A binder for this site on ribosome-binding factor A from Blattabacterium faces a mixed chemical problem. Oily aromatic rings sit among charged lysines and glutamates on a helical surface, and a neighboring strand and loop add more of both. Covering nonpolar surface is generally favorable, but covering a charge costs energy unless something replaces the water around it.

The target sequence was: MGPKYKVVQFYNIIFPITSFLKIFFVFYLYSQKKSDEIMKDLIRNERLSSIFFIEIAEILNQEIFYSESKNKFLVTLIRICMSPDMNLIKGYVSIYPFLDKKTLEFIRFQSRFYRKLLSKRLRYRVKKIPKLDFYASV

The starting binder was a nanobody: QVQLVESGGGLVRPGGSLRLSCAASGSLSRFYEVGWYRQAPGKQRELVARIIFDGDTKYADSVKGRFTISRDNAKNAVYLQMNSLKPEDTAVYYCNARRLYPSGKDYWGQGTQVTVSS

The predicted pose of the binder on its target:
Amino acid sequence: MGPKYKVVQFYNIIFPITSFLKIFFVFYLYSQKKSDEIMKDLIRNERLSSIFFIEIAEILNQEIFYSESKNKFLVTLIRICMSPDMNLIKGYVSIYPFLDKKTLEFIRFQSRFYRKLLSKRLRYRVKKIPKLDFYASV
Amino acid sequence: QVQLVESGGGLVRPGGSLRLSCAASGSLSRFYEVGWYRQAPGKQRELVARIIFDGDTKYADSVKGRFTISRDNAKNAVYLQMNSLKPEDTAVYYCNARRLYPSGKDYWGQGTQVTVSS
Repeated sequence: MGPKYKVVQFYNIIFPITSFLKIFFVFYLYSQKKSDEIMKDLIRNERLSSIFFIEIAEILNQEIFYSESKNKFLVTLIRICMSPDMNLIKGYVSIYPFLDKKTLEFIRFQSRFYRKLLSKRLRYRVKKIPKLDFYASV
Repeated sequence: QVQLVESGGGLVRPGGSLRLSCAASGSLSRFYEVGWYRQAPGKQRELVARIIFDGDTKYADSVKGRFTISRDNAKNAVYLQMNSLKPEDTAVYYCNARRLYPSGKDYWGQGTQVTVSS
């Protein structure tokens, strides 16, 4: 399903061609501008997602791994999904050597605390910090 | 760094009650487990009661039915209600907080003395 387009009202571009071709030309210009705007948004959102991924991964490492001793579990952030309105980030984690339910539940319980840390880390770098939630990676 | 400070210990007669409190200088909600241990003279430190982040509790057999642990994350405090105290409950009681992984150093308080005697 393609994007929705509106016919843009343009005044008399002088062509020795029919009104029909004027309409096609206006539609072509509109679709090119819309495509560029979509690409800019996608690039910006990809950059924001990369920033969020790096900082959330670092927070999890610092708050879960704090000892030089051998750890029983390794929690790794595999990917994130950010909603288009930036209200929610879903973090998908891998828990090695096996998925411990209490470990995942605790990470989810800490989501508001992790969001506070994320906000502190990204102060002056991003305008909005989404809510966080965490899921096991499949 | 989190500092744990116990209070509420003291001298009590057999059958009496005490309420121990553990105040934390930082957020206790960051810890997977918080609890109480005790150590009598000449004995090894033993678990009395612990509570994990979701509210699940575990008690030593010797205190089941007499002691109740509770946690108030908003107040950064852990409580141990000790009822029907016996002389064998005499010990130094320590507050403990553990992170998710058990391999690092736990956080311990300095302890509070509980003495049950006539």

All structures and binding effects described here were predicted by computer, and none was measured. Residues are numbered sequentially along each chain, without an antibody numbering scheme.

At the start, the nanobody's first two binding loops, CDR1 and CDR2, lay mostly against the helical surface, while CDR3 reached the strand. A script made each candidate by mutating the template, meaning the best design so far.

The first candidate, R to L at position 99 in CDR3, was predicted to be weaker than the template. The arginine had formed a salt bridge with target E63, and with leucine the binder could not be placed reliably. Leucine cannot pair with a carboxylate, so the starting arrangement may have depended on that charge pair.

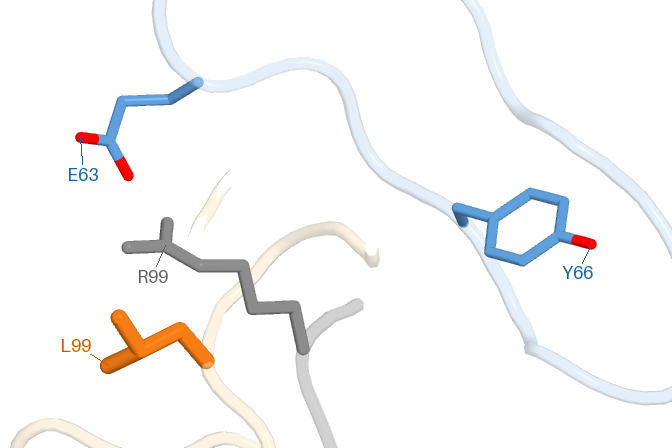
R to L at position 99 near target E63 and Y66, with the old side chain in gray, the new one in orange and target residues in blue. The close-ups each come from a single predicted structure, whose polar contacts are dashed; the text follows the consensus of the predictions, so the two can differ.

With F to L at position 53 and D to E at position 54, predicted binding went down. In CDR2, F53 had rested against target E105, F106 and F109, while D54 paired with target K102 close to the like-charged E105. No trustworthy complex emerged for the candidate. Either the lost ring or the longer acid could have been responsible.

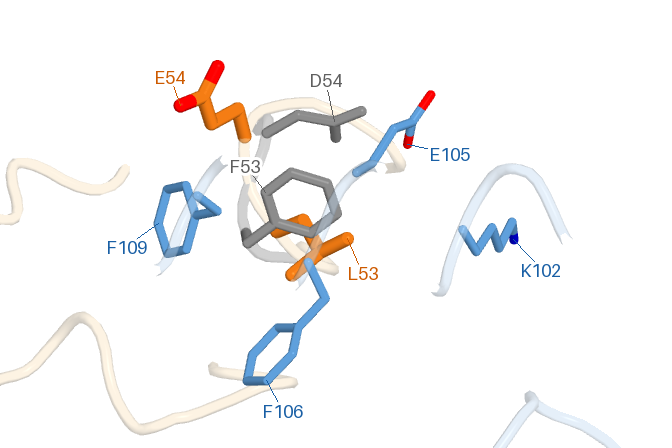
F to L at position 53 and D to E at position 54, with target K102, E105, F106 and F109.

In the model, Y to T at position 32 appeared to leave the nanobody worse at binding. This CDR1 tyrosine had lain against target K102 and F106, and the threonine version had no well-defined placement. A short, branched side chain probably could not span the surface that the ring had covered.

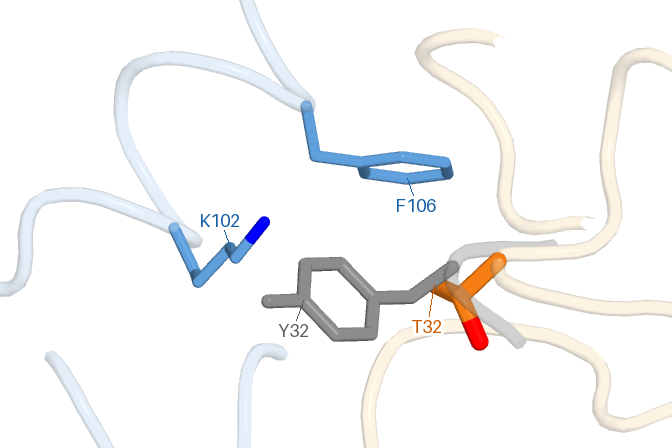
Y to T at position 32, with target K102 and F106.

The candidate with I to V at position 52 was expected to bind about as well as the template. Isoleucine in this CDR2 position had pressed against target K102, whereas valine, one carbon smaller, only grazed it. That contact seemed to contribute little, and the template stayed unchanged.

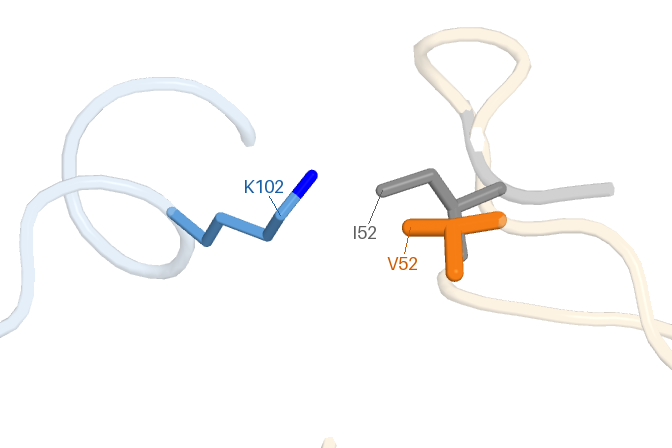
I to V at position 52, beside target K102.

R to K at position 30, together with G to L at position 104, gave weaker predicted binding. R30 in CDR1 had formed a salt bridge with target E63 and leaned on F113, while G104 in CDR3 had just brushed target Y66 and S67. The candidate's position on the target was uncertain. Lysine keeps the charge but lacks arginine's flat, branched tip, and leucine adds bulk where there was none, so either mutation might have hurt.

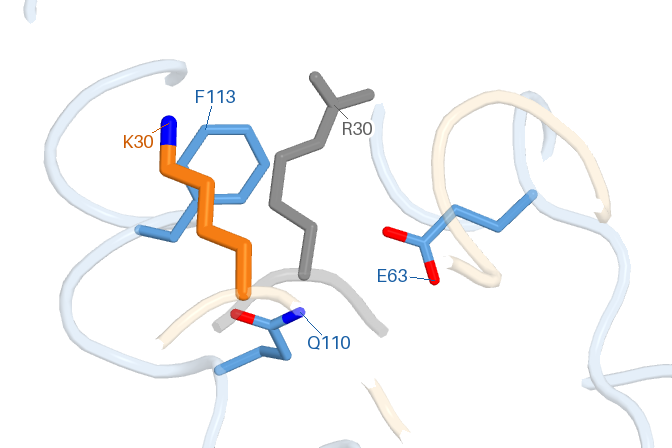
R to K at position 30, with target E63, Q110 and F113.

Putting F to W at position 53 on the binder sent computed binding down. Phenylalanine's fit against target E105, F106 and F109 gave way to an unreliable complex. Tryptophan is also aromatic, which suggested that the size and shape of the ring mattered here.

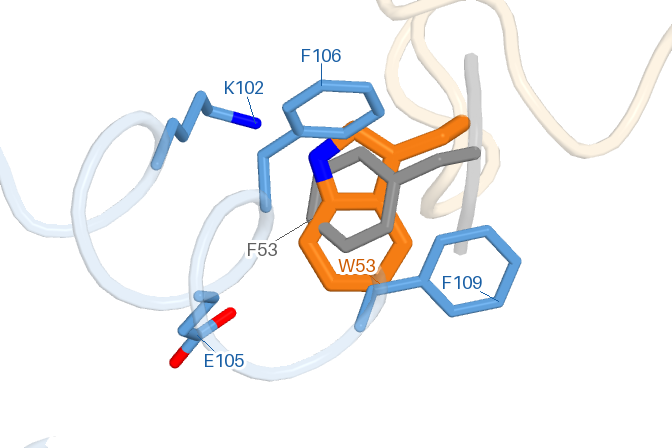
F to W at position 53, with target K102, E105, F106 and F109.

In the model, S to R at position 29 left binding no better or worse. The CDR1 serine had used its backbone to hydrogen bond with target Q110. Arginine instead lay against target F109 and hydrogen bonded to its backbone, while binder I52 lost its packing against target K102. The gains and losses may have cancelled, and the mutation was not kept.

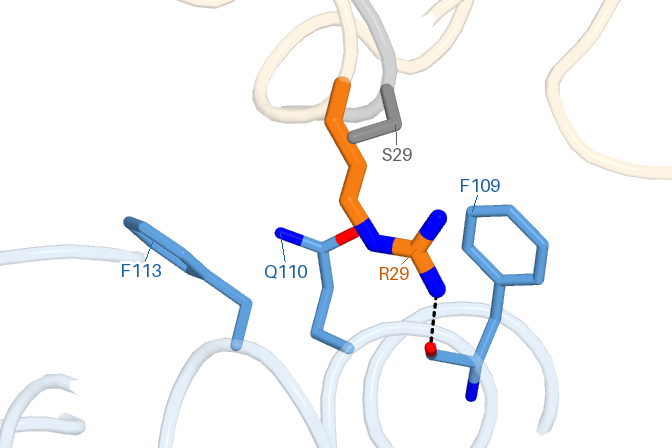
S to R at position 29, with target F109, Q110 and F113.

The candidate carrying S to Q at position 29 was predicted to bind about the same as the template. Glutamine preserved the backbone hydrogen bond to target Q110. Such a bond needs no particular side chain, which could explain the tolerance at this position. Serine stayed.

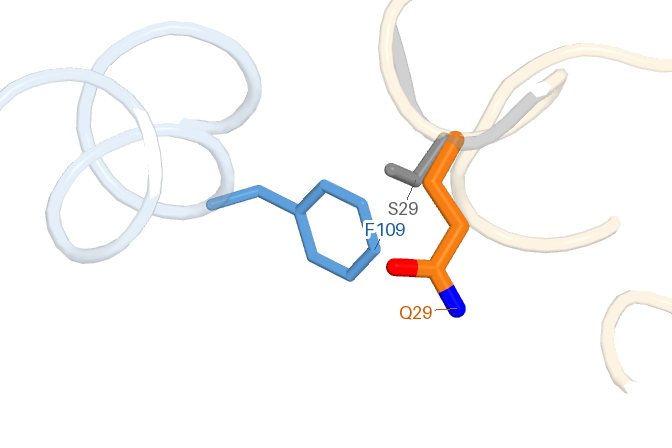
S to Q at position 29, beside target F109.

F to W at position 53 combined with L to V at position 100 was computed to be weaker than the template. L100 in CDR3 had nestled against target I64, T103 and F106, the last of which binder F53 also touched. No dependable arrangement was found for the candidate. Since the tryptophan had already been unfavorable alone, valine's own effect remained unknown.

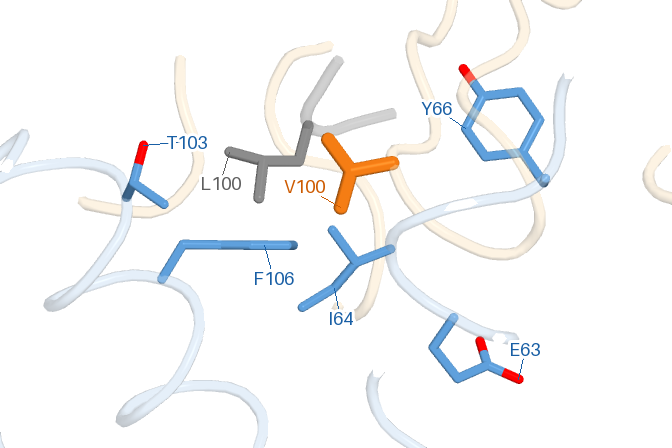
L to V at position 100, with the variant laid onto the earlier design's pose near target E63, I64, Y66, T103 and F106.

With F to K at position 53, predicted binding fell sharply. The ring that had met target E105, F106 and F109 became a flexible, charged chain, and the model could not settle on a complex. Lysine might in principle have paired with E105, but this spot apparently favored a nonpolar ring beside the target's phenylalanines.

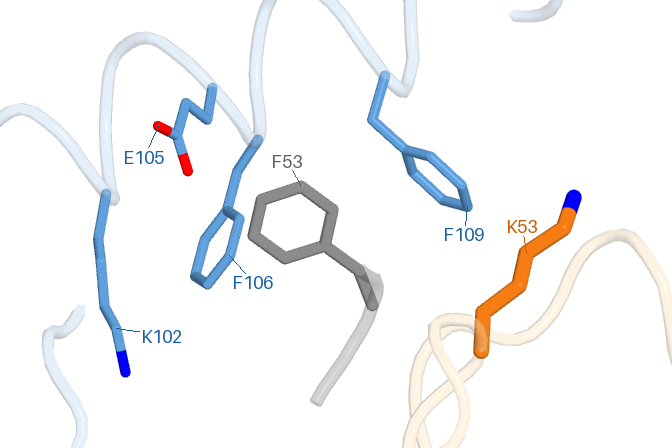
F to K at position 53, with target K102, E105, F106 and F109.

In the model, L to P at position 100 plus S to G at position 103 appeared to make the nanobody a better binder. It shifted on the target, and proline sat against target E63, F65 and F106, where leucine had met I64, T103 and F106. Binder position 103 traded a faint contact with target N71 for one with I64.

Elsewhere, binder S29 gained packing against target F109, binder R30 a hydrogen bond to Q110, and binder R50 a salt bridge with E68. Binder Y32 lost its contact with K102, as did R99 with E63 and Y101 with F73. Proline restricts a backbone and glycine frees it, so together they may have reshaped CDR3, though this candidate could not divide the credit. Both mutations entered the template.

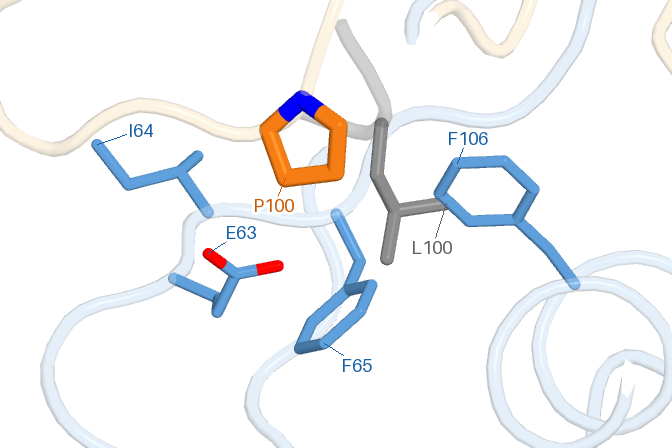
L to P at position 100, with the old binder laid onto the new pose near target E63, I64, F65 and F106.

The candidate with P to Q at position 100 was expected to bind more weakly than this new template. Glutamine replaced proline's packing with hydrogen bonds to target E63 and the backbone of I64, and the binder moved. Its R99 regained E63, and its P102 met target Y66 and K70. However, its R30 lost the bonds to E63 and Q110, and its R50 parted from E68. The new bonds seemingly did not repay the loss of that arrangement.

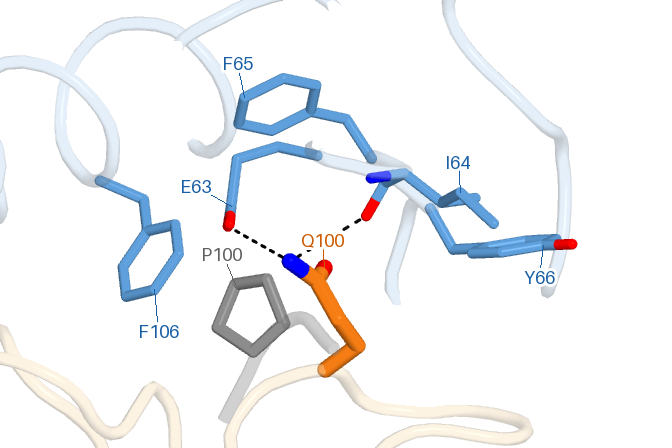
P to Q at position 100, with the old binder laid onto the new pose near target E63, I64, F65, Y66 and F106.

D to Y at position 54 was predicted to be far weaker than the template. The aspartate had paired with target K102 despite lying near E105, and the tyrosine version found no convincing placement. Removing an acid from beside another acid can look attractive, but here the lost salt bridge, the added bulk or both probably outweighed any relief.

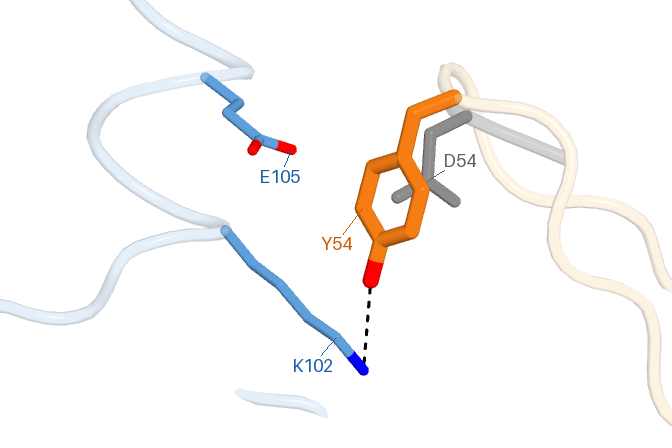
D to Y at position 54, with target K102 and E105.

With I to L at position 52 on the binder, computed binding went up. Leucine only skimmed target K102, which isoleucine had pressed against. Meanwhile binder Y32 regained its contact with K102, and binder D106 formed a salt bridge with target K70. Leucine's own contacts did not explain the gain, although its different branching may have let nearby residues settle. This candidate became the template.

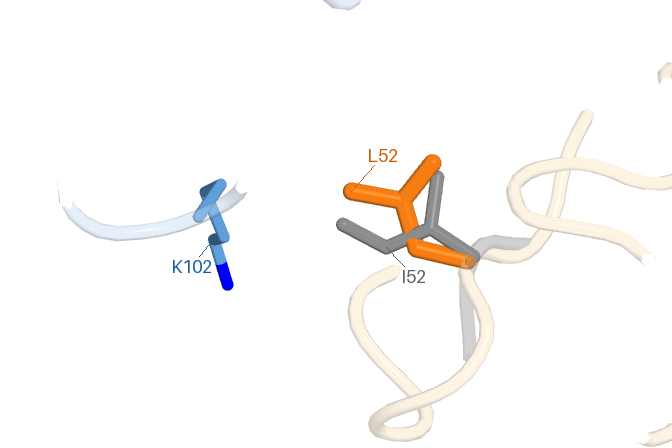
I to L at position 52, beside target K102.

In the model, P to L at position 100 left the nanobody far worse at binding. In this template, proline had touched target E63 and F106 and shared a backbone hydrogen bond with I64. Leucine returned to I64, T103 and F106, and the binder shifted. Its R99 and Y101 recovered target E63 and F73 respectively, but its R30 lost E63 and Q110, and its R50 lost E68. Because glycine remained at position 103, this reversal isolated the proline's importance, which plausibly lay in setting the loop's shape.

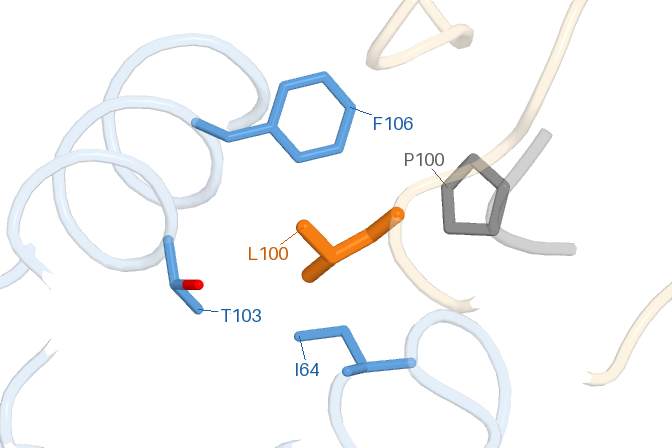
P to L at position 100, with the old binder laid onto the new pose near target I64, T103 and F106.

The candidate with S to A at position 29 and F to Y at position 53 was predicted to bind much more weakly than the template. S29 had contacted target F109 and Q110, and F53 had covered target E105, F106 and F109. The new complex was too uncertain to interpret. Earlier results made tyrosine's added hydroxyl the likelier cause, but neither mutation was tested alone.

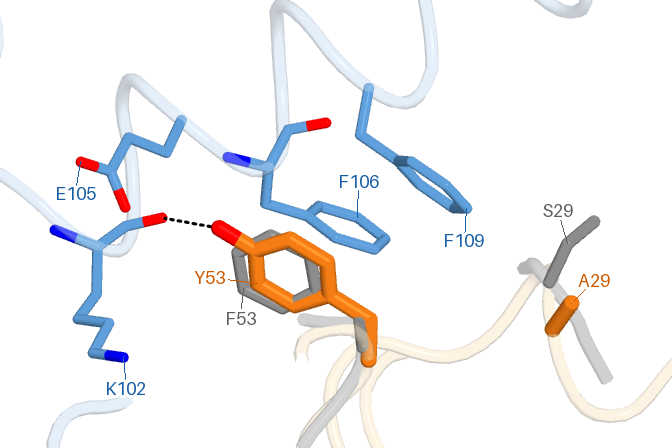
F to Y at position 53 and S to A at position 29, with target K102, E105, F106 and F109.

E to L at position 33 gave stronger predicted binding than the template. The CDR1 glutamate had been in marginal contact with target E68, and leucine settled against that residue. Binder Y32 gained packing with target S67, binder R50 did so with E68, and binder R98 hydrogen bonded to the E68 backbone, although binder D56 lost a salt bridge with target K102. Removing a negative charge near E68 probably let that loop come closer. The mutation was carried forward.

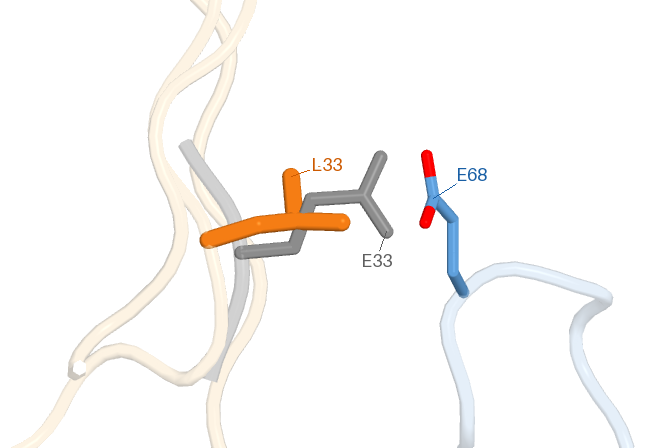
E to L at position 33, beside target E68.

With Y to G at position 101, computed binding stayed about flat. Tyrosine and glycine made the same backbone-to-backbone hydrogen bond with target I64, suggesting that the ring added little in this arrangement. The template kept its tyrosine.

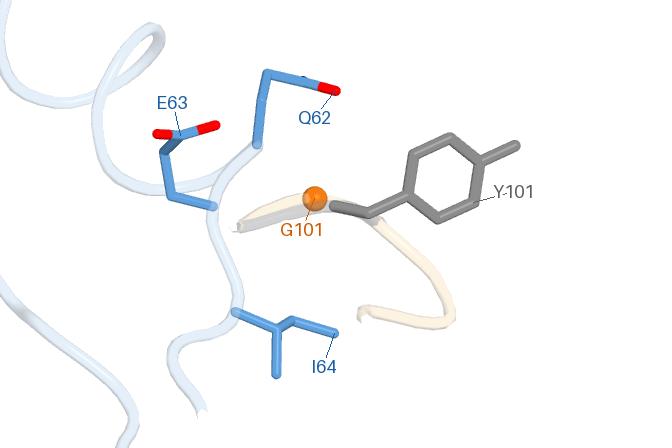
Y to G at position 101, with target Q62, E63 and I64.

The best design overall carried E to L at position 33, I to L at position 52, L to P at position 100 and S to G at position 103. It was predicted to bind far better than the starting nanobody, with a confidently modelled interface.

Its sequence was: QVQLVESGGGLVRPGGSLRLSCAASGSLSRFYLVGWYRQAPGKQRELVARILFDGDTKYADSVKGRFTISRDNAKNAVYLQMNSLKPEDTAVYYCNARRPYPGGKDYWGQGTQVTVSS

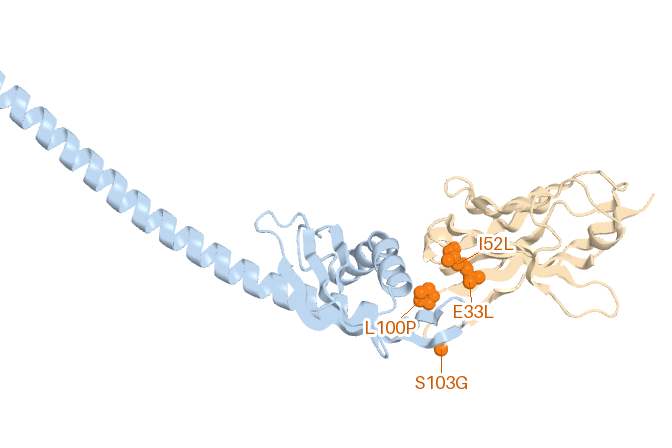
The whole final complex, with the target in pale blue, the binder in pale orange and the side chains that differ from the start as orange spheres.

Against this target's helical surface, the predictions favored phenylalanine at binder position 53, meeting target F106 and F109, and tyrosine at position 32, covering target K102 and F106. Along the strand they favored proline at position 100, in a loop that also carried glycine at 103. Leucine was preferred at position 52, and also at 33, beside target E68. Complementary charges surrounded this core, with binder R30, R50, D54 and D106 pairing with target E63, E68, K102 and K70 respectively.

Binder positions 29 and 101, which hydrogen bonded through their backbones, tolerated the single mutations tried there. The predictions argued against a larger ring or a charge at position 53, a small residue at 32, a bulky neutral replacement for the acid at 54, an acid facing target E68, and giving up the proline at 100.